# Questions and answers on an antibody Fv against translation initiation factor IF-1

The target is translation initiation factor IF-1.

Target sequence: MAKEEQIELEGVIVDTLPNTMFRVKLDNGHVITAHISGKMRKFYIRILTGDRVKVEMSPYDLTKGRITFRMK

Starting design, heavy-chain and light-chain variable domains, each numbered sequentially: VH: EVQLVESGGGLVQPGGSLRLSCAASGFTDDAPVYHWVRQAPGKGLEWVARIITLANFIRYADSVKGRFTISADTSKNTAYLQMNSLRAEDTAVYYCAKPDGPTKATILAVWGQGTLVTVSS VL: DIQMTQSPSSLSASVGDRVTITCRASQDLYVYGKNQLAWYQQKPGKAPKLLIYWASNLQSGVPSRFSGSGSGTDFTLTISSLQPEDFATYYCQQSAGSVYTFGQGTKVEIK

Predicted complex (target, then binder):
Amino acid sequence: MAKEEQIELEGVIVDTLPNTMFRVKLDNGHVITAHISGKMRKFYIRILTGDRVKVEMSPYDLTKGRITFRMK
Amino acid sequence: EVQLVESGGGLVQPGGSLRLSCAASGFTDDAPVYHWVRQAPGKGLEWVARIITLANFIRYADSVKGRFTISADTSKNTAYLQMNSLRAEDTAVYYCAKPDGPTKATILAVWGQGTLVTVSS
Amino acid sequence: DIQMTQSPSSLSASVGDRVTITCRASQDLYVYGKNQLAWYQQKPGKAPKLLIYWASNLQSGVPSRFSGSGSGTDFTLTISSLQPEDFATYYCQQSAGSVYTFGQGTKVEIK
């Protein structure tokens, strides 16, 4: 199976959604829907509107991402 | 009514350089993706490069890596292909292509008319 | 790199014929929940035109006589009833790898 590439970006949480999902506004203004990583869930990292986060995105879908780190 | 228009093709000597442009119009996406595809005379299609402008996320075919540079100016809705150290085997029609949505970034839904690059010694 | 092999390289057919073109990948193309395989049509002197994406999805504006099938490594483009405007060269392309390779093309000619 071919290995999937990941794009790493930063943005700000602009909305919280059910099921530990979030709207993230990336630095260029592009808005995605993102879920938290299993690692962040494991460590009970709480994410609030206004937090700055790192996300991973797939080149196959630029509307969705995975939050991997809370910066602030 | 989306449109792509390539320009910058021409005749160049081996070892020379050219810069191709791809002007996009009618697109509404805020995270554009551009591809370059080439076709040598009488031959099949060869994918050359892709840029995902959201993160400047770039890939090249091995045949051009190190010699070609893809870039974009999102404010001008334009992508570029800087071609250096040109060889005879780079002679081709160069097409710009784009997806028609952010969930289809690798699918070439929209194509320009192409611009001819001739590298002759 | 993932190699893409089309078969046949060329074929002759009459208007109304059912035409089948195959494409085989050297690796599984199932990535991110989709078979990353597209079909394109090209007429002489023209840019390619997208027909099918994700192996079986018909692109908007493409006639329903075109269909795609297959998964993994083996894929098929079918034209159920060949029309005069369908005489062209057809290419498959994978986008599952880090570079996006095309098949060598299949030329469909009038008999």

Every structure and every effect reported here is computed, resting on how a structure prediction model scores the interface, and none of it has been measured.

## The target's N28–H30 loop and Y60 loop

Q: What happens when the starting design takes three substitutions at once: heavy-chain L to Y at position 54 in CDR-H2, and light-chain Y to L at position 32 and Q to L at position 36, both in CDR-L1?

A: This design is predicted to bind much worse, so the starting design remains the current lead. There, heavy-chain L54 packs against target L9, L26, H30 and M57, while light-chain Y32 and Q36 both touch target Y60. The new complex is not modelled with confidence, so its contacts cannot explain the drop or divide the blame.

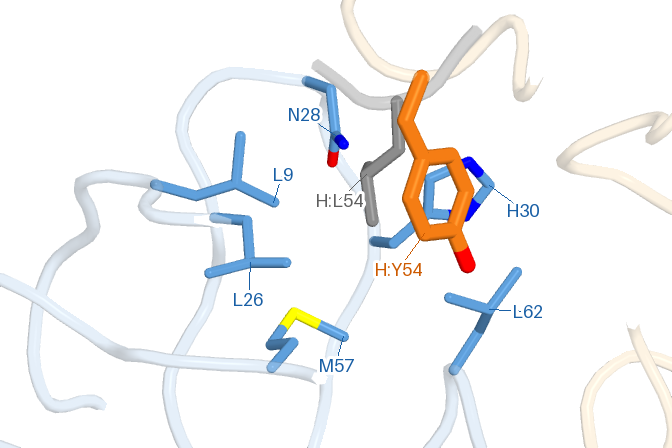
Heavy-chain L to Y at position 54, with the old side chain in gray, the new one in orange, and target residues including L9, L26, H30 and M57 in blue. In every panel, a dashed line is a polar contact in that particular model; the discussion ignores those that don't recur across predictions.

Q: What if heavy-chain D becomes L at position 30 in CDR-H1, together with light-chain G to T at position 97 in CDR-L3?

A: The pair outperforms the starting design in silico, and both substitutions carry forward in a new current lead. Heavy-chain D30 hydrogen-bonds to target H30 and packs on it; L30 gives up that bond, packs on target G29 and H30, and keeps its backbone hydrogen bond to N28. Light-chain T97 makes only marginal contact with the target. Leucine's apolar side chain may suit this packing better, but the two effects are not separated.

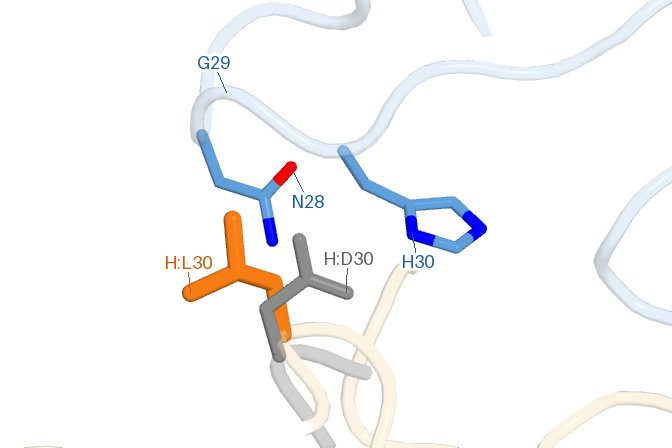
Heavy-chain D to L at position 30, shown with target N28, G29 and H30.

Q: Would an aromatic side chain serve at the same place, with heavy-chain L to F at position 30?

A: It is predicted to bind worse, and the current lead keeps L30. The phenylalanine no longer packs on target G29 and H30, and its backbone hydrogen bond moves from N28 to H30. Heavy-chain L54 picks up a backbone hydrogen bond to N28. Perhaps the larger, rigid ring is harder to accommodate here than leucine.

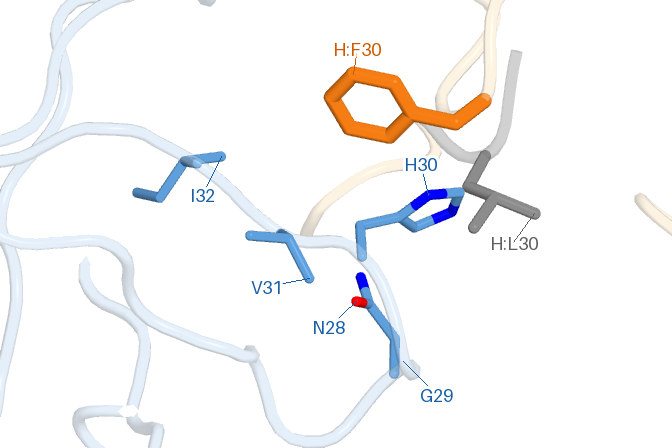
Heavy-chain L to F at position 30, shown with target residues including N28, G29 and H30.

Q: On the light chain, what does Y to D at position 32 in CDR-L1 do by itself?

A: It is predicted to bind about as well as the current lead, which stays unchanged. Y32 packs on target S58, Y60 and D61, whereas D32 touches only Y60. Light-chain S95 also loses its backbone hydrogen bond to Y60, while heavy-chain A105 gains a backbone-to-backbone one with the same residue. These losses and gains may roughly cancel.

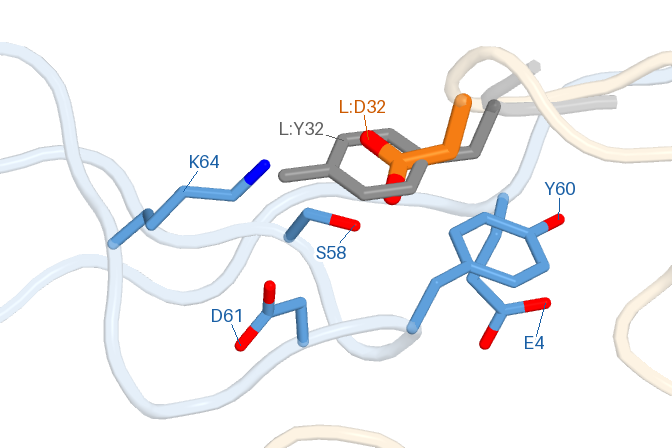
Light-chain Y to D at position 32, shown with target residues including S58, Y60, D61 and K64.

Q: How does a triple design fare with heavy-chain L to D at position 30, heavy-chain L to F at position 54 and light-chain Q to R at position 36?

A: It underperforms the current lead in silico and is set aside. Heavy-chain D30 has no steady contact with the target, and neighboring A31 and I52 lose their packing on target H30 and I7. F54 still packs on L9, L26, H30 and M57, adding N28 and L62, and light-chain R36 stays against Y60. Lost apolar contact around position 30 could contribute, though no single substitution can be blamed.

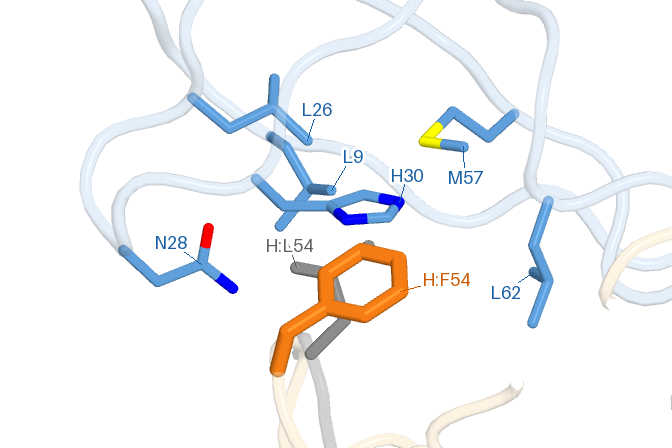
Heavy-chain L to F at position 54, shown with target residues including L9, L26, H30, M57 and L62.

Q: And if light-chain Y32 becomes W, a larger aromatic?

A: The design is predicted to bind about equally well, so the current lead keeps Y32. Tryptophan packs on the same target residues, S58, Y60 and D61. One aromatic seems able to stand in for the other here.

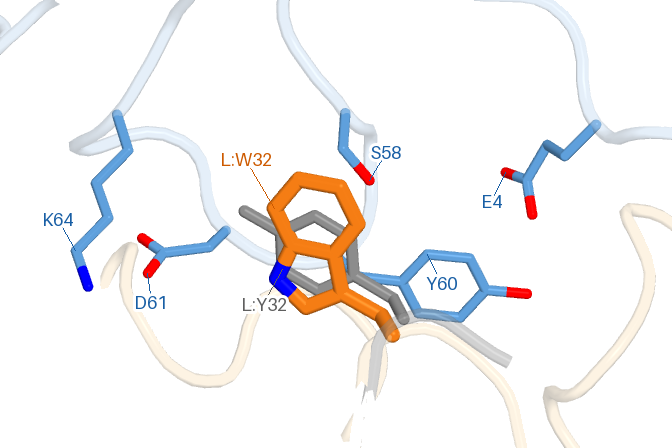
Light-chain Y to W at position 32, shown with target residues including S58, Y60 and D61.

## Heavy-chain CDR-H2 and CDR-H3 around target P59–T63

Q: What does heavy-chain I to W at position 52 in CDR-H2 change?

A: Its predicted binding is worse, and I52 stays in the current lead. Both side chains pack on target I7, P59 and L62, and heavy-chain A105 even gains a backbone-to-backbone hydrogen bond with Y60. The listed contacts therefore do not account for the decline.

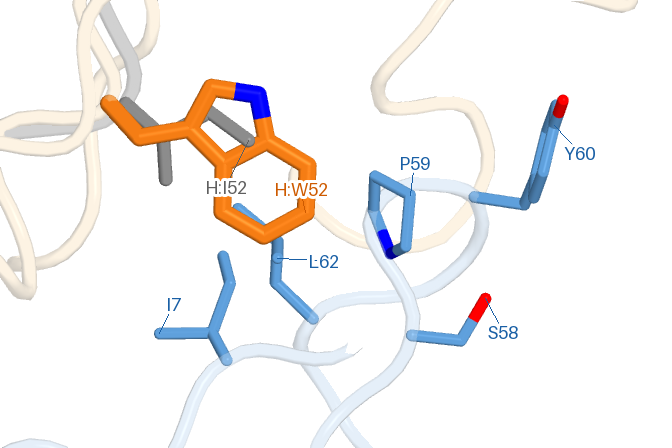
Heavy-chain I to W at position 52, shown with target residues including I7, P59 and L62.

Q: What follows from two heavy-chain substitutions, L to H at position 30 and P to K at position 102 in CDR-H3?

A: Together they are predicted to bind worse, so neither is kept. Where L30 holds target N28, G29 and H30, the new histidine makes no steady contact. K102 preserves what P102 does: packing on target L62 and T63 and a backbone-to-backbone hydrogen bond with L62. The visible loss lies at position 30, where a more polar side chain may be less suitable, but the pair is not resolved.

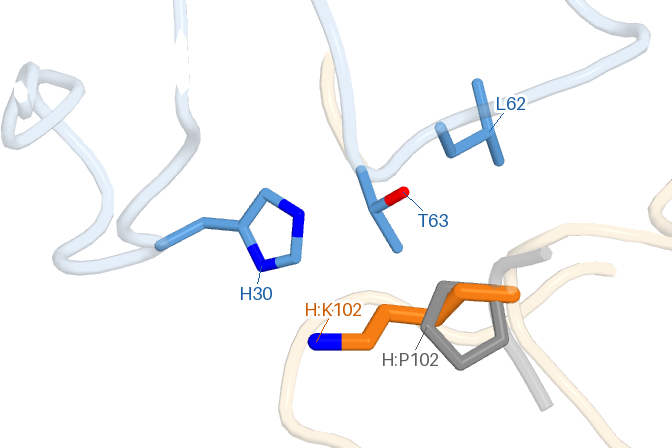
Heavy-chain P to K at position 102, shown with target H30, L62 and T63.

Q: Does the same P to K at position 102 fare differently beside heavy-chain A to S at position 105, also in CDR-H3?

A: This design also underperforms in silico, and the current lead stands. K102 keeps its earlier contacts and adds target H30, while the S105 side chain hydrogen-bonds to the backbone of P59 and still packs on L62. Elsewhere, heavy-chain L30 loses its packing on target H30, and T103 loses T63. Those losses may outweigh the gains, with the two substitutions still entangled.

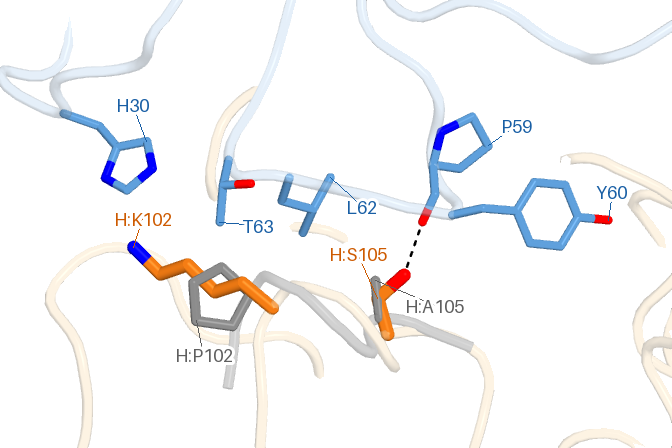
Heavy-chain P to K at position 102 and A to S at position 105, shown with target residues including H30, P59, L62 and T63.

Q: What if heavy-chain L54 becomes R, heavy-chain T106 in CDR-H3 becomes S, and light-chain Y32 becomes E?

A: The result is predicted to bind much worse than the current lead, which is retained. R54 loses all of leucine's packing on target L9, L26, H30 and M57, leaving a backbone hydrogen bond to N28. Heavy-chain S106 still packs on Y60, and light-chain E32 hydrogen-bonds to S58 while touching Y60. A charged side chain probably suits that apolar patch poorly, although three substitutions share the result.

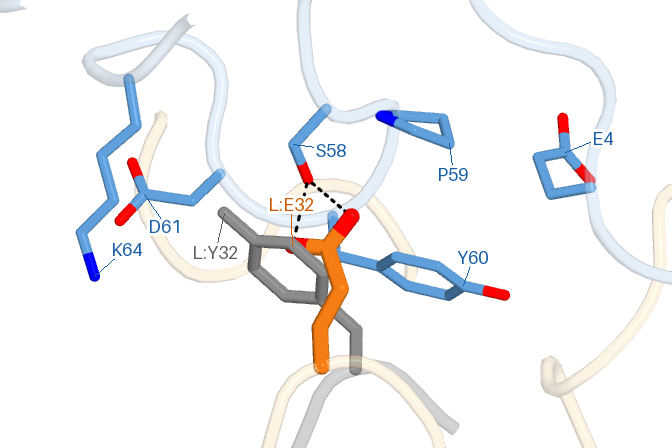
Light-chain Y to E at position 32, shown with target residues including S58, Y60, D61 and K64.

## The light-chain loops and their heavy-chain neighbors

Q: What does light-chain S to F at position 95 in CDR-L3 do?

A: Very little: it is predicted to bind about as well as the current lead, which keeps S95. The contact here is a hydrogen bond from the residue's own backbone to target Y60, and it survives. The side chain, whether small or aromatic, appears to matter little.

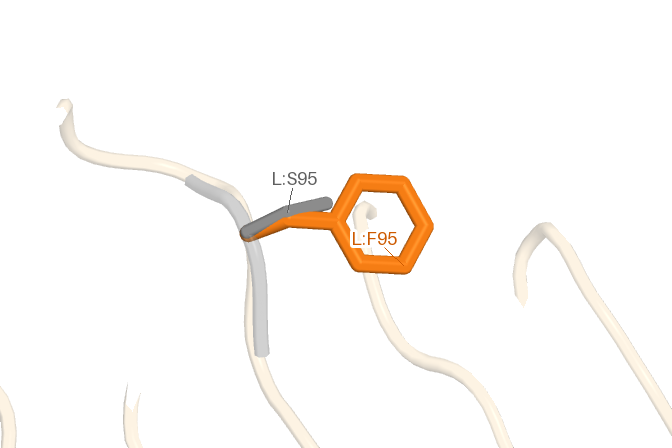
Light-chain S to F at position 95, with no target residue close enough to be drawn.

Q: How does the lead respond to heavy-chain R to N at position 59 in CDR-H2, with light-chain D to M at position 28 and Q to A at position 36, both in CDR-L1?

A: It responds with worse predicted binding, and all three are dropped. Heavy-chain R59 forms a salt bridge with target E5, but N59 hardly reaches that residue. Light-chain A36 likewise loses most of Q36's contact with Y60, and M28 only grazes A2. Losing a charge pair is a plausible cause, but the shortened side chain at 36 may matter too.

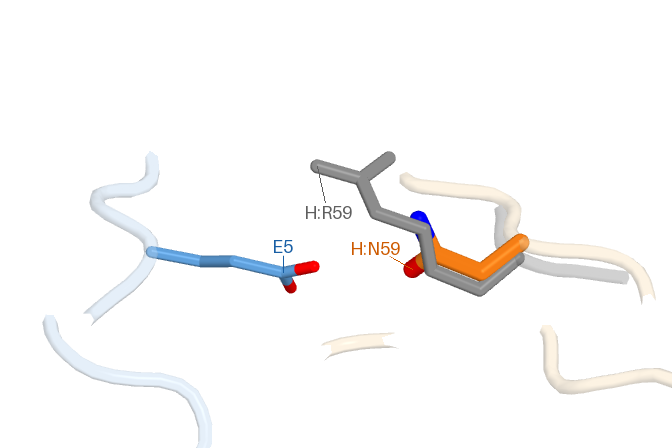
Heavy-chain R to N at position 59, shown with target E5.

Q: What comes of heavy-chain V to Y at position 33 in CDR-H1, light-chain V to L at position 31 in CDR-L1 and light-chain S to H at position 95?

A: This combination is predicted to bind much worse, leaving the current lead in place. Some contacts improve: the heavy-chain Y33 side chain hydrogen-bonds to the backbone of target P59, and light-chain L31 reaches A2 as well as Y60. H95 keeps its backbone bond to Y60. However, heavy-chain L30 loses N28 and G29, and A31 loses H30. The bulkier Y33 may disturb CDR-H1, but that is not isolated.

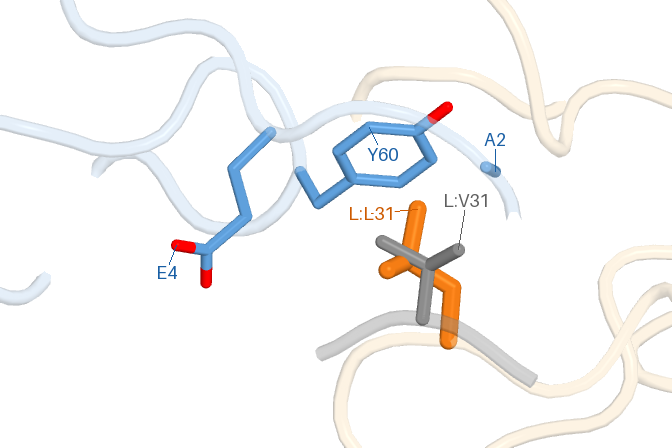
Light-chain V to L at position 31, shown with target A2, E4 and Y60.

Q: And heavy-chain A to V at position 105 in CDR-H3, alone?

A: No real difference is predicted in binding, so A105 stays. Alanine packs on target L62; valine, slightly larger and also apolar, adds P59 and Y60. The extra contact brings no predicted gain, and the contacts do not show why.

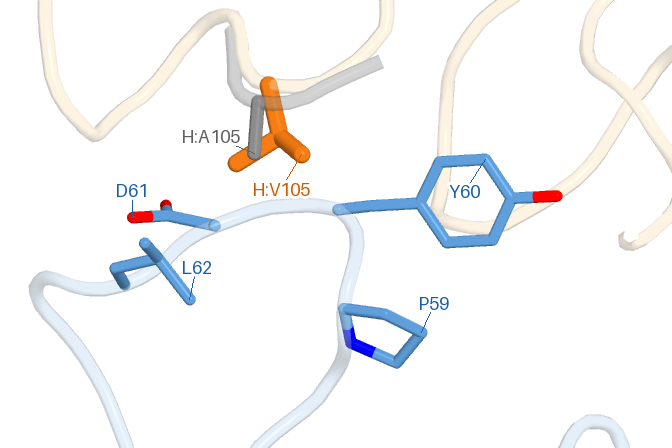
Heavy-chain A to V at position 105, shown with target residues including P59, Y60 and L62.

## The target's E4–I7 stretch and the tip of CDR-H3

Q: What does heavy-chain F to R at position 57 in CDR-H2 do?

A: It outperforms the current lead in silico and, as a lone substitution, becomes part of the new one. F57 packs on target E5, Q6 and I7. R57 instead forms a salt bridge with E5, hydrogen-bonds through its side chain to the backbone of Q6, and still packs on I7. A positive charge likely suits this acidic stretch better than a neutral ring.

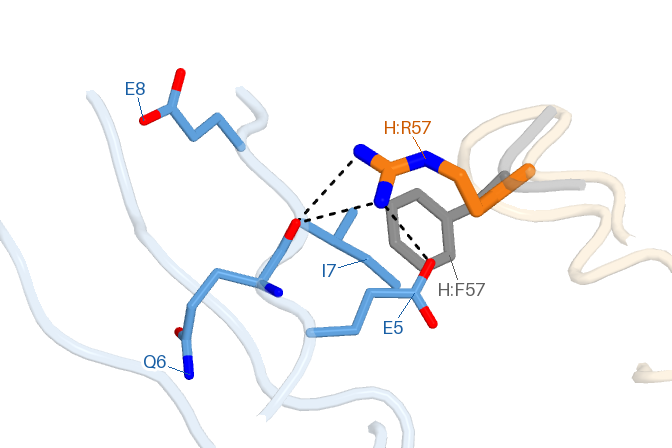
Heavy-chain F to R at position 57, shown with target E5, Q6, I7 and E8.

Q: Does heavy-chain T to S at position 103 in CDR-H3 matter?

A: Hardly: predicted binding is about the same, and the current lead keeps T103. Both residues make only marginal contact with target Y60, D61 and T63, while neighboring P102 gains packing on H30. With so little contact at stake, a small effect is unsurprising.

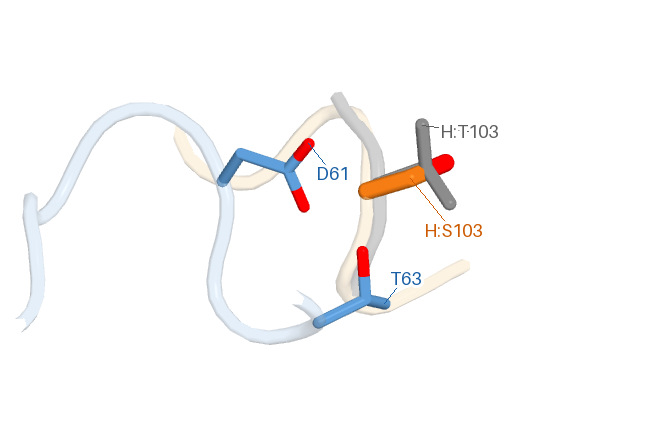
Heavy-chain T to S at position 103, shown with target D61 and T63.

Q: What if heavy-chain L54 becomes I, heavy-chain T103 becomes Q and light-chain Y32 becomes D?

A: The trio is predicted to bind better, and all three join the current lead. I54 keeps target L9, L26 and H30, gains N28 and loses M57. Q103 packs on D61. Light-chain D32 gives up packing on E4 and D61 but hydrogen-bonds to S58 and forms a salt bridge with K64. Heavy-chain R50 and R57 now pair with E4 rather than E5. The new charge pair with K64 may help, but D32 alone made no difference in an earlier lead, so credit stays shared.

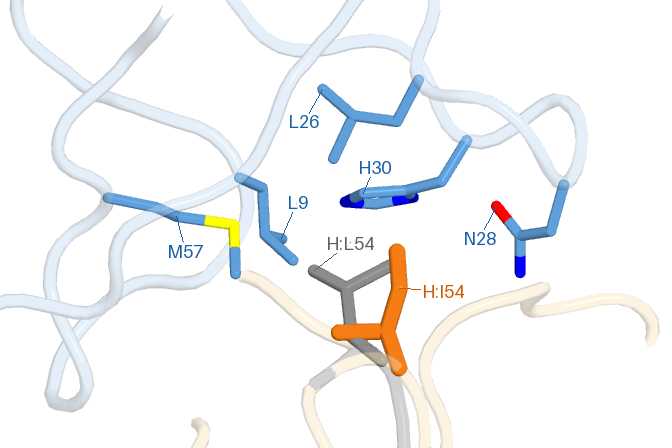
Heavy-chain L to I at position 54, shown with target L9, L26, N28, H30 and M57.

This last lead is the overall best, predicted to bind much better than the starting design. It carries heavy-chain L30, I54, R57 and Q103, and light-chain D32 and T97.

Final design, heavy-chain and light-chain variable domains: VH: EVQLVESGGGLVQPGGSLRLSCAASGFTDLAPVYHWVRQAPGKGLEWVARIITIANRIRYADSVKGRFTISADTSKNTAYLQMNSLRAEDTAVYYCAKPDGPQKATILAVWGQGTLVTVSS VL: DIQMTQSPSSLSASVGDRVTITCRASQDLYVDGKNQLAWYQQKPGKAPKLLIYWASNLQSGVPSRFSGSGSGTDFTLTISSLQPEDFATYYCQQSATSVYTFGQGTKVEIK

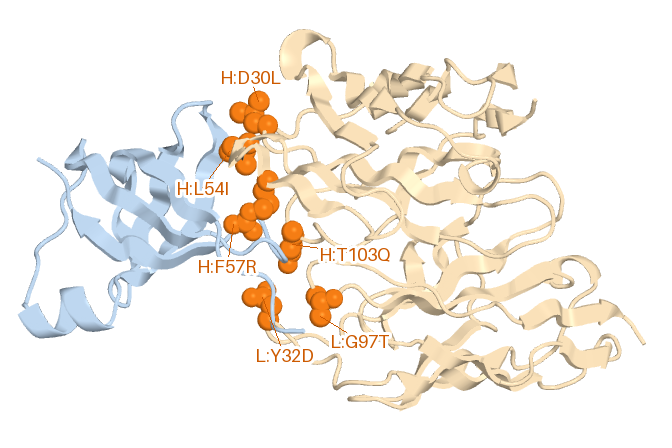
The whole final complex, with the target in pale blue, the binder in pale orange, and side chains that differ from the start as orange spheres.

## What IF-1 wants from a binder

Q: Which heavy-chain positions carry the interface, and what do they need?

A: The predictions favor apolar, aliphatic side chains at 30, 52 and 54, facing target I7, L9, L26 and H30. At 30, leucine beats phenylalanine directly; aspartate and histidine appear only in weaker combinations. At 52, isoleucine beats tryptophan. At 54, leucine and isoleucine both serve in leads, while tyrosine, phenylalanine and arginine occur only in mixed designs predicted to be worse.

Against target E4 and E5, arginine is favored: clearly at 57, and more tentatively at 59, where its loss came with other substitutions. In CDR-H3, P102 is best left alone, since lysine appears in two weaker pairs. Position 105 accepts alanine or valine, and 103 tolerates small changes.

Q: And the light chain?

A: It mainly surrounds target Y60. Position 32 accepts tyrosine, tryptophan or aspartate, and aspartate can also pair with K64. Q36 is worth keeping, though its replacements were never tested alone. At 95 the backbone contact matters more than the side chain: phenylalanine is tolerated, while histidine was tried only in a poor combination.

Above all, the predictions advise against putting charge into the apolar patch around heavy-chain position 54, or giving up positive charge opposite E4 and E5.